How does a small protein grip a surface where exposed aromatic rings lie among charged side chains and polar loops? Covering the rings can pay, but every polar group that loses its water needs a new partner. That is the problem posed by this site on bacterial large ribosomal subunit protein uL18, and our binder is a 120-residue nanobody. All structures and outcomes described here are computed predictions, and none comes from an experiment.

Target sequence: MKSSKFLARKRRGLKAKYVIKQTNKPRLVVFRSISHIYCQVVQPSSKGDVVIAQASTVEKDLRSKLEGSKVEQAKAIGKLIAERTLNGKVSEIAFDRNGFNYHGRIKALADAAREAGLNF

Starting nanobody: QVQLVESGGGLVQAGGSLRLSCAASGFTFPIYMMNWFRRAPGKEREFVAAIDWNRGFTFYTDSVQGRFTISRDHAKNTVSLQMNSLRPEDTAVYYCAAEEEEGGDLYAYWGQGTRVTVSA

Predicted complex (target, then binder):
């Protein structure tokens, strides 16, 4: 039933936002759209979140190089965000799945980021 | 029924600025992301910018980073795109797109577009 699923997703989203506000670690936040996957590593600060690194399938330089399924593309983005975050001298992060279930593209991105050296 | 209405397009000289606006209404479920896309004459539609509705995370294509700013106004249910330092290659029809989320599924809606012409 739509209303039951709607309420469950809303609760998951609110809970995730609340838990993230309680941590001081940089956060790897993942946003899934129908066509793309986006992520940012952000550090909380008194003036708002500071973006340490970002990666997405919408980057022009990547679109000519990204091939394969949406899951394979998510793996590539996971590896890339890890490389960029490590270059920013950050290795330990909290993963923020933004209320989506941990499977598919979300899991693929997270697994690749761990393989490339991020701790979470 | 979801409706997205863009405004603010027009003719501007290179180096000038424009502010686009998109009024959103009719959502059944919470808005997840608001986006701007554009289609230049003879080209495929390309991603420009996105903002996470609740938390305000922003994403930009490389060619507009630092020149364009996406923002949202929860009270007015609008997303805006401030476009500074415009170039002739920014000439396009700009489309507002919204995604709502229900039960882990994403649903996308598109506006009709607003035309931006940047003269040399």
């Amino acid at each position: 039933m739509k209303s039951s699923k709607f309420l469950a997703r809303k609760r998951r989203g609110l809970k995730a936002k609340y838990v993230i506000k309680q941590t001081n670690k940089p956060r790897l936040v993942v946003f899934r759209s129908i066509s793309h996957i986006y992520c940012q590593v952000v550090q909380p600060s008194s003036k708002g979140d500071v973006v340490i690194a970002q990666a997405s399938t919408v980057e022009k330089d990547l679109r000519s190089k990204l091939e394969g399924s949406k899951v394979e593309q998510a793996k590539a983005i996971g590896k890339l965000i890890a490389e960029r975050t490590l270059n920013g001298k950050v290795s330990e992060i909290a993963f923020d799945r933004n209320g989506f279930n941990y499977h598919g593209r979300i899991k693929a991105l997270a697994d690749a980021a761990r393989e490339a050296g991020l701790n979470f | 029924q979801v409706q997205l209405v863009e405004s603010g397009g027009g003719l501007v000289q290179a180096g000038g600025s424009l502010r686009l606006s998109c009024a959103a209404s009719g959502f059944t479920f919470p808005i997840y992301m608001m986006n701007w896309f554009r289609r230049a004459p003879g080209k495929e539609r390309e991603f420009v910018a996105a903002i996470d509705w609740n938390r305000g995370f922003t994403f930009y294509t490389d060619s507009v980073q630092g020149r364009f700013t996406i923002s949202r106004d929860h009270a007015k249910n609008t997303v805006s795109l401030q476009m500074n330092s415009l170039r002739p290659e920014d000439t396009a029809v700009y489309y507002c797109a919204a995604e709502e989320e229900e039960g882990g599924d994403l649903y996308a809606y598109w506006g009709q577009g607003t035309r931006v012409t940047v003269s040399a």

Numbering runs sequentially along each chain, not by an antibody scheme. Target residues are always marked as such, and all others are the nanobody's. Each design is made from, and compared with, the parent sequence, meaning the best one so far. At the outset, CDR2 lies across the target's strands, while CDR1 and CDR3 reach its neighbouring loops and N-terminal segment.

What happens when CDR3 takes the substitutions E102R+L106Y?

Result: The design ranks lower. In the parent sequence, E102 has no lasting contact, while L106 rests against target loop residues S33 and I34. The variant cannot be placed reliably on the target, so its contacts are unknown, and neither substitution can be blamed alone.

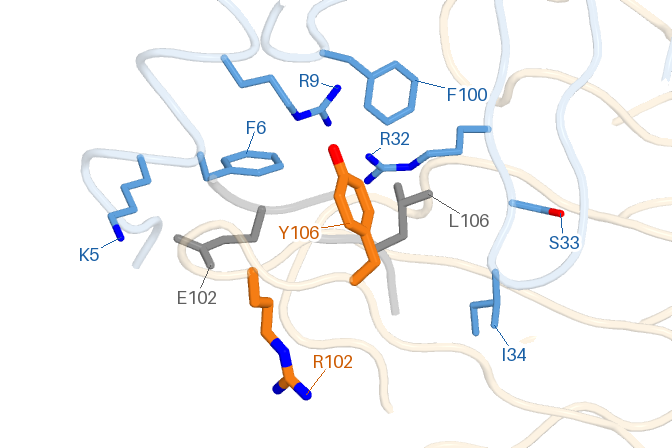
E102R+L106Y near target R9, R32, S33 and I34, with old side chains in gray, new ones in orange and target residues in blue. Dashes in these pictures mark polar contacts in a single prediction; a bond that most other predictions lack is treated as absent in the text.

How does F57Q, in CDR2, fare?

Result: It is predicted to impair binding. F57 covers V29, F31 and V42, a nonpolar patch on the target's strands. No dependable pose emerges with glutamine, but a polar amide is presumably a poor replacement for a ring on such a surface.

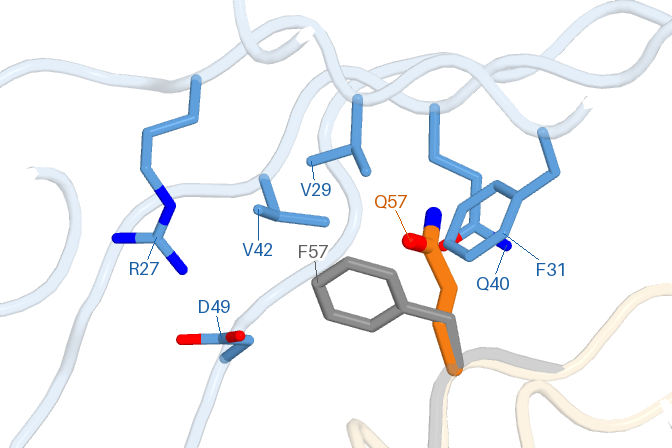
F57Q laid onto the parent sequence's pose, beside target V29, F31 and V42.

What of F59T+Y107M, which alters both CDR2 and CDR3?

Result: This design underperforms badly in silico. F59 lies against target F31, Y38 and Q40, whereas Y107 only grazes target I34. Losing the F59 ring is the likelier cause, although the pair is not separated and the new binding mode is uncertain.

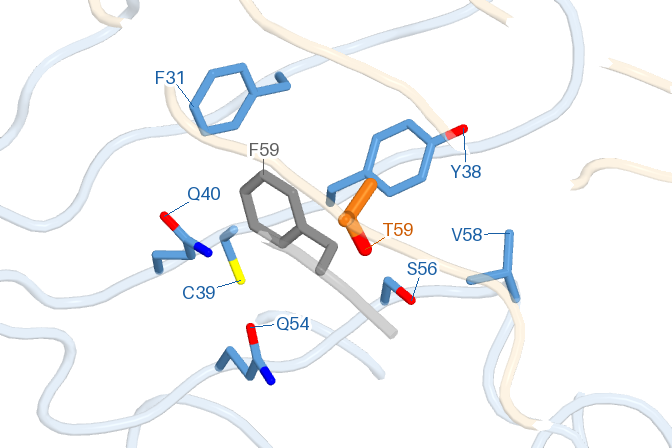
F59T with target F31, Y38 and Q40.

Does F29R, in CDR1, make a difference?

Result: It is predicted to be tolerated, with about the same rank, and the parent sequence stays. F29 touches target K2, and arginine finds no stable partner. That contact appears to contribute little.

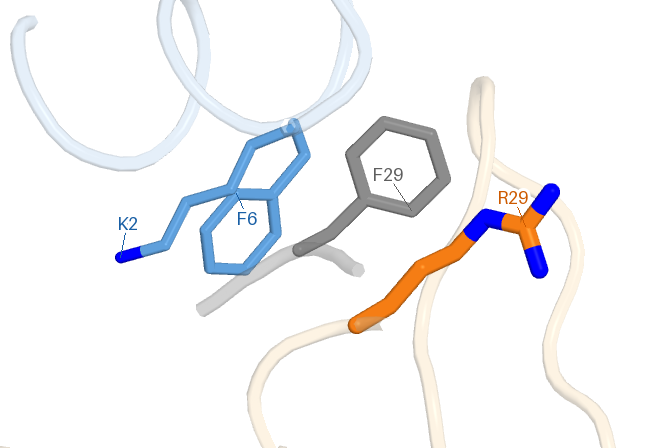
F29R near target K2 and F6.

And if CDR1 receives Y32R+N35V?

Result: The ranking hardly moves, and the pair is not kept. Y32 hydrogen-bonds to the backbone of target R32 and leans on that residue and target F100. The new arginine still meets target F100 and bonds to the backbone of target N98. Valine gives up the faint contact of N35 with target Y38, and G104 loses its backbone hydrogen bond to target R32. Gains and losses may roughly cancel.

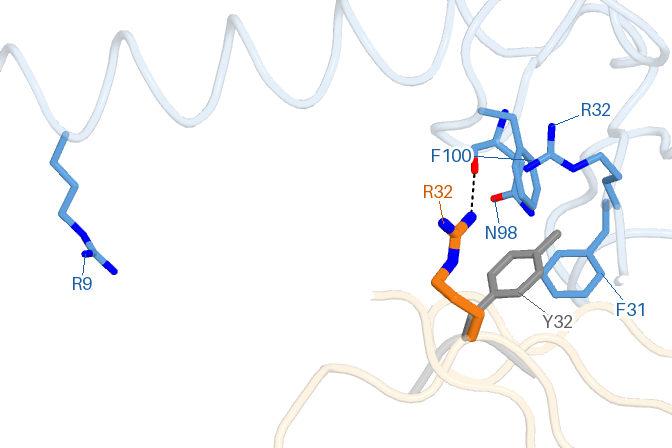
Nanobody Y32R among target R32, N98 and F100.

What does L106E do in CDR3?

Result: The modelled interface deteriorates. Leucine offers a nonpolar surface to target S33 and I34, and glutamate would have to shed water to take its place. That cost is a plausible explanation, though the variant has no trustworthy pose to confirm it.

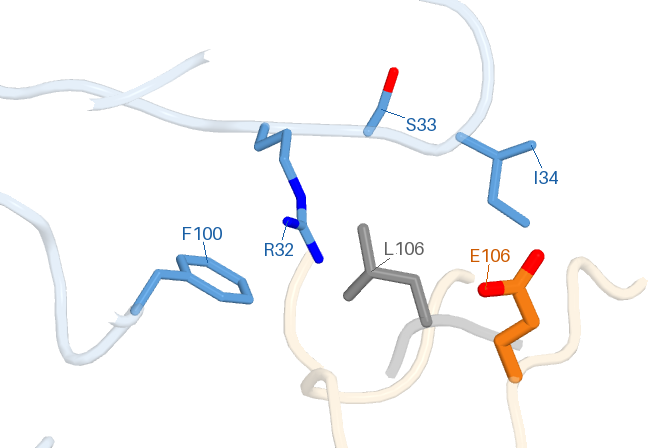
L106E laid onto the parent sequence's pose, near target R32, S33 and I34.

Where does F57T+E99V rank?

Result: Far lower. Threonine is probably too small to span target V29, F31 and V42 as F57 does, and valine replaces a CDR3 glutamate that sits against target S33. With the new complex unresolved, we cannot divide the damage between them.

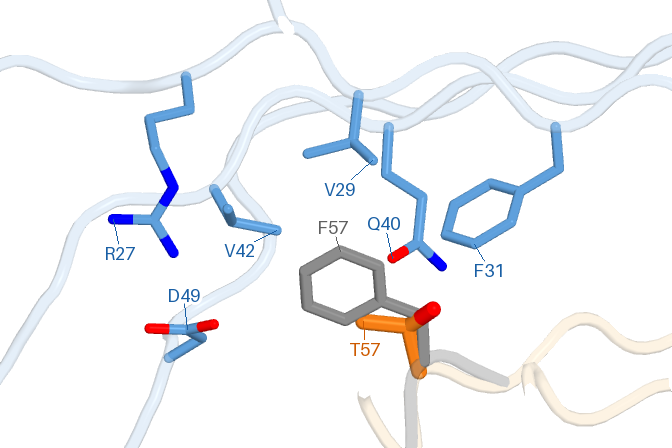
F57T overlaid on the parent sequence's pose, with target V29, F31 and V42.

What follows from reversing a CDR3 charge with E101R?

Result: The substitution is predicted to be advantageous, and it enters the parent sequence. E101 forms a salt bridge with target R9. Arginine instead hydrogen-bonds to the backbone of target N98 and lies against target F100. Its flat guanidinium group suits both backbone carbonyls and aromatic rings, and that combination seems worth more here than the lost ion pair.

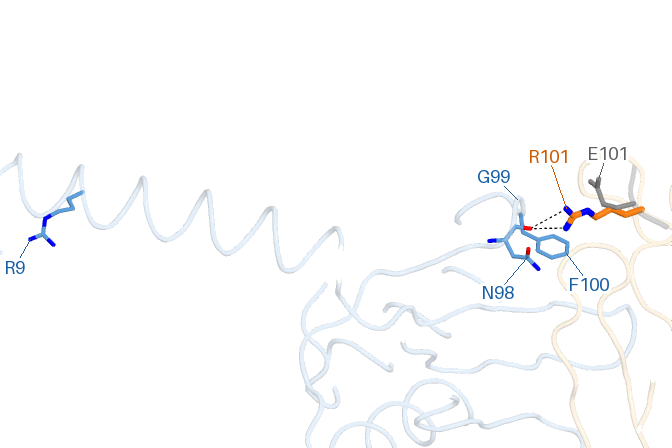
E101R with target R9, N98, G99 and F100.

How does the nanobody respond to N35I+L106W?

Result: The pair is predicted to be severely damaging. N35 just brushes target Y38, while L106 now fits against target R32, S33 and I34. Tryptophan may be too bulky there, or isoleucine may disturb the nanobody's own packing. No reliable pose is available to decide.

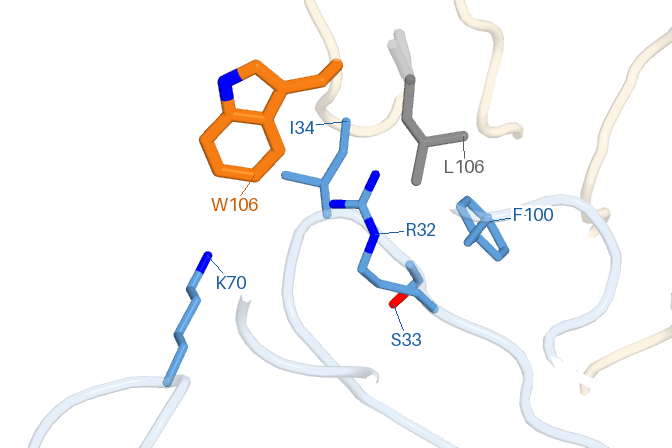
L106W placed on the parent sequence's pose, beside target R32, S33 and I34.

What would you expect of F57L+E99P?

Result: It ranks far below the parent sequence. Leucine keeps position 57 nonpolar but lacks the broad ring that covers target V29, F31 and V42. E99 touches target S33 and now hydrogen-bonds to the backbone of target I34, which a proline side chain cannot do, and proline may also bend CDR3. Either change could matter, and the variant's placement is uncertain.

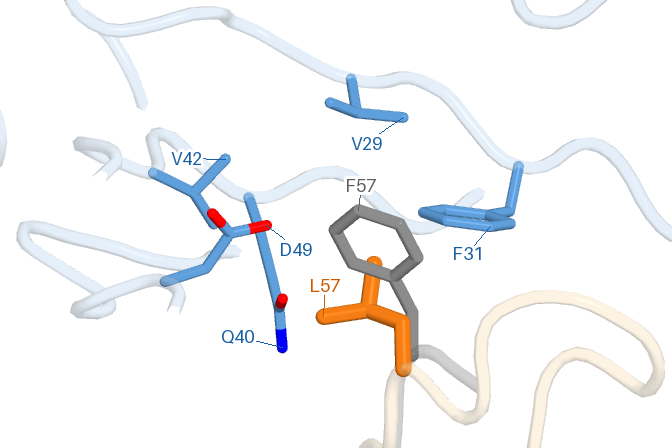
F57L superimposed on the parent sequence's pose, near target V29, F31 and V42.

What comes of M33F+Y107R, in CDR1 and CDR3?

Result: The modelled interface improves, and both substitutions are carried forward. M33 scarcely reaches target F31 and Y38, whereas phenylalanine settles against both rings. Position 107 only skims target I34 before and after, although E99 gains packing against that residue. The aromatic contact is the more visible explanation, but it is not tested alone.

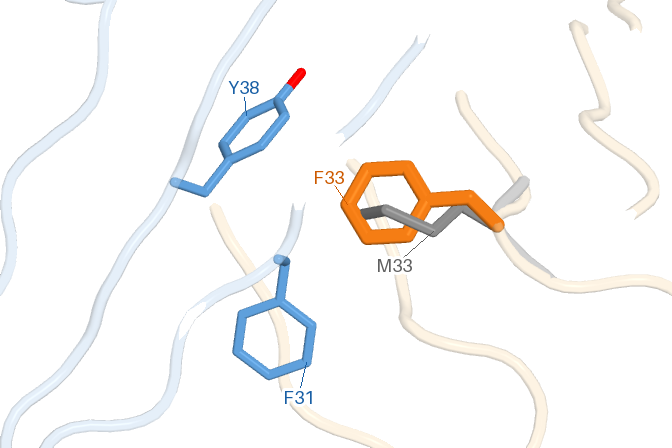
M33F beside target F31 and Y38.

What is the effect of removing a CDR1 side chain with N35G?

Result: The modelled interface deteriorates sharply. N35 itself has only a marginal contact with target Y38 to lose, but its neighbours suffer too. F33 parts from target Y38, F57 from target F31, and R101 loses its bond to the target N98 backbone, while Y32 gains contact with target F31. Since valine is tolerated in an earlier pair, a modest side chain here may serve to support the surrounding loops.

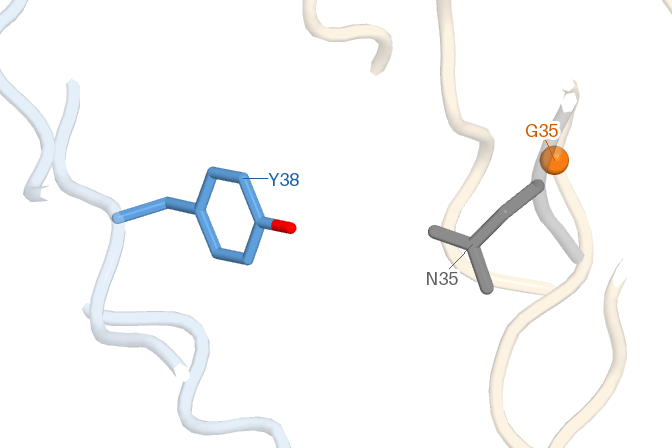
N35G with target Y38.

How does exchanging one ring for another, Y32H, turn out?

Result: It is predicted to impair binding greatly. Histidine keeps the hydrogen bond to the target R32 backbone and the contact with target F100, but no longer packs against target R32, and E99 loses its packing with target I34. Histidine may lack the reach of tyrosine or arginine, though these small changes do not fully explain so large a fall.

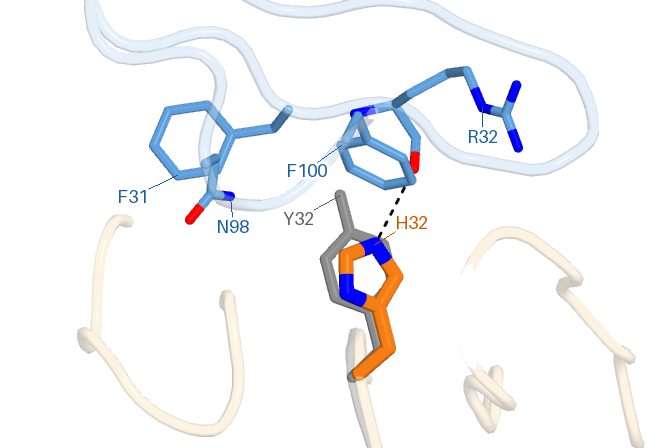
Y32H among target F31, R32, N98 and F100.

What do we get from F33L+D52F, across CDR1 and CDR2?

Result: This design outperforms the parent sequence in silico and replaces it. Leucine withdraws from target F31 and Y38 and merely grazes target S33. Meanwhile F52 covers both target rings, where D52 meets only target F31. Elsewhere, F57 gains contact with target Q40, F59 with target C39, and L106 with target R32. The aromatic role seems to pass from position 33 to 52, with a charge removed from a nonpolar patch, but the credit belongs to the pair.

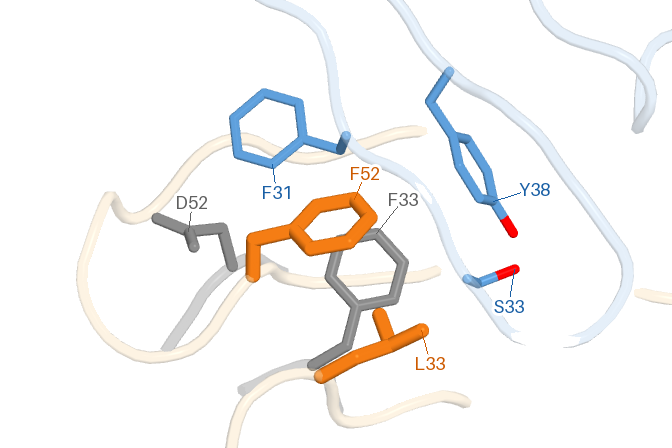
F33L+D52F with target F31, S33 and Y38.

How do two conservative CDR3 substitutions, R101K+L106V, perform together?

Result: They rank much lower. R101 by now hydrogen-bonds to the backbone of target N98 and G99 and rests on target F100. Lysine loses those bonds and hardly reaches the ring. Valine keeps target I34 but lets go of target R32 and S33, and the G104 backbone bond to target R32 disappears. Preserving charge and nonpolar character is apparently not enough when shape changes.

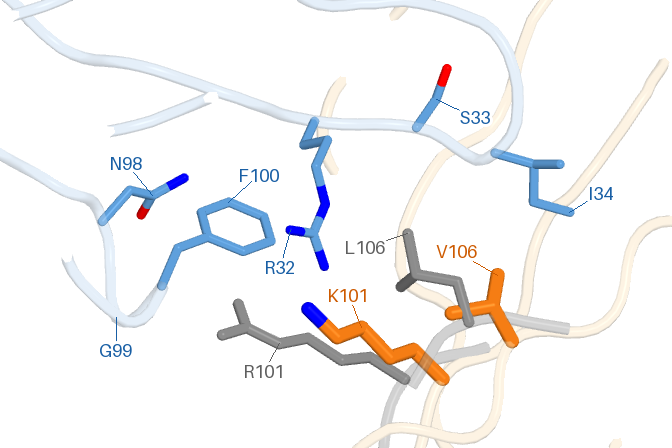
R101K+L106V near target R32, S33, I34, N98, G99 and F100.

What happens when G104D adds a side chain to CDR3?

Result: It is predicted to improve binding and joins the parent sequence. The backbone hydrogen bond to target R32 survives. Aspartate also nestles against target N101 and hydrogen-bonds to both its backbone and its side chain. A short acceptor seems well matched to the donors on this loop.

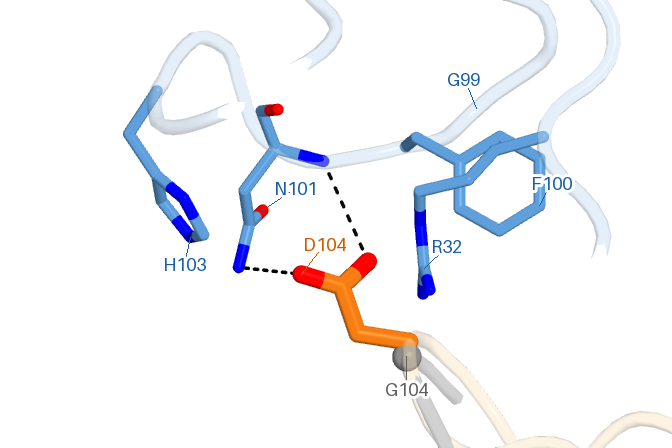
G104D with target R32, N101 and H103.

Does R107K, also in CDR3, shift the ranking?

Result: The design ranks about level, so R107 stays. Both side chains make only glancing contact with target I34. D104 gains a hydrogen bond to target H103, with no evident benefit.

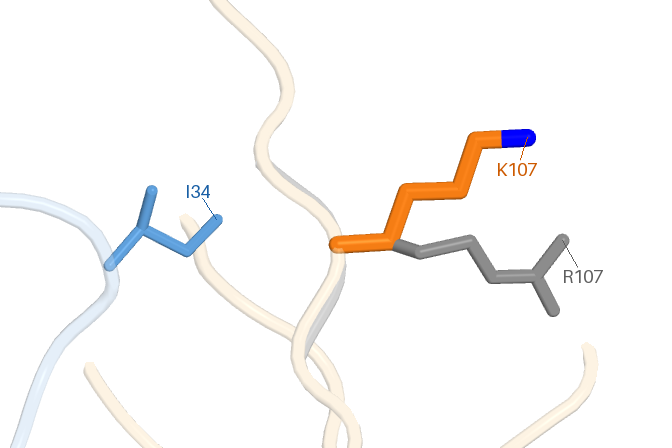
R107K beside target I34.

The best design overall is the one that adds G104D. It carries M33L+D52F+E101R+G104D+Y107R relative to the start and ranks far higher, with a confidently predicted interface.

Final nanobody: QVQLVESGGGLVQAGGSLRLSCAASGFTFPIYLMNWFRRAPGKEREFVAAIFWNRGFTFYTDSVQGRFTISRDHAKNTVSLQMNSLRPEDTAVYYCAAEEREGDDLRAYWGQGTRVTVSA

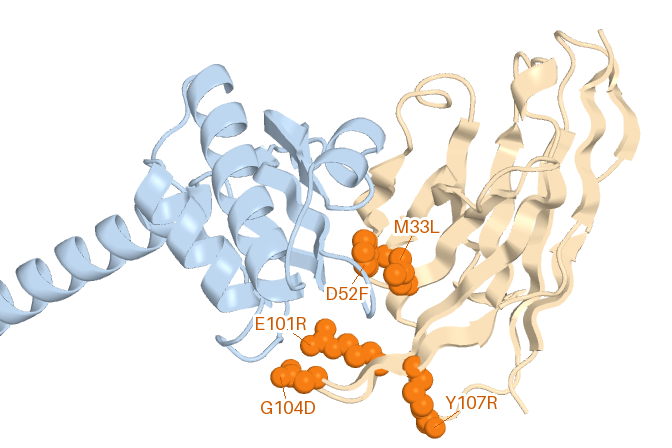
The whole final complex, with the target in pale blue, the nanobody in pale orange and side chains that differ from the start as orange spheres.

What, then, does this target want? On its strands, the predictions favor aromatic side chains at nanobody positions 52, 57 and 59, covering target V29, F31, Y38, Q40 and V42. The evidence is most direct for F57, the only one of these changed alone. Around that patch, R55 forms a salt bridge with target D96 and the T58 backbone bonds to target Q40, though neither position is varied.

Along the target's loops, the predictions favor closely matched shapes and hydrogen bonds. They place arginine at 101 against target N98, G99 and F100, aspartate at 104 against target N101, and tyrosine at 32 against target R32 and F100. L106 and E99 cover target S33 and I34. Positions 29 and 107 appear more permissive.

The predictions argue against smaller or polar replacements for F57 and F59, histidine at 32, glycine at 35 and glutamate at 106. Every pair that replaces L106 or E99 also ranks lower, including the one with lysine at 101, so those side chains are best left in place.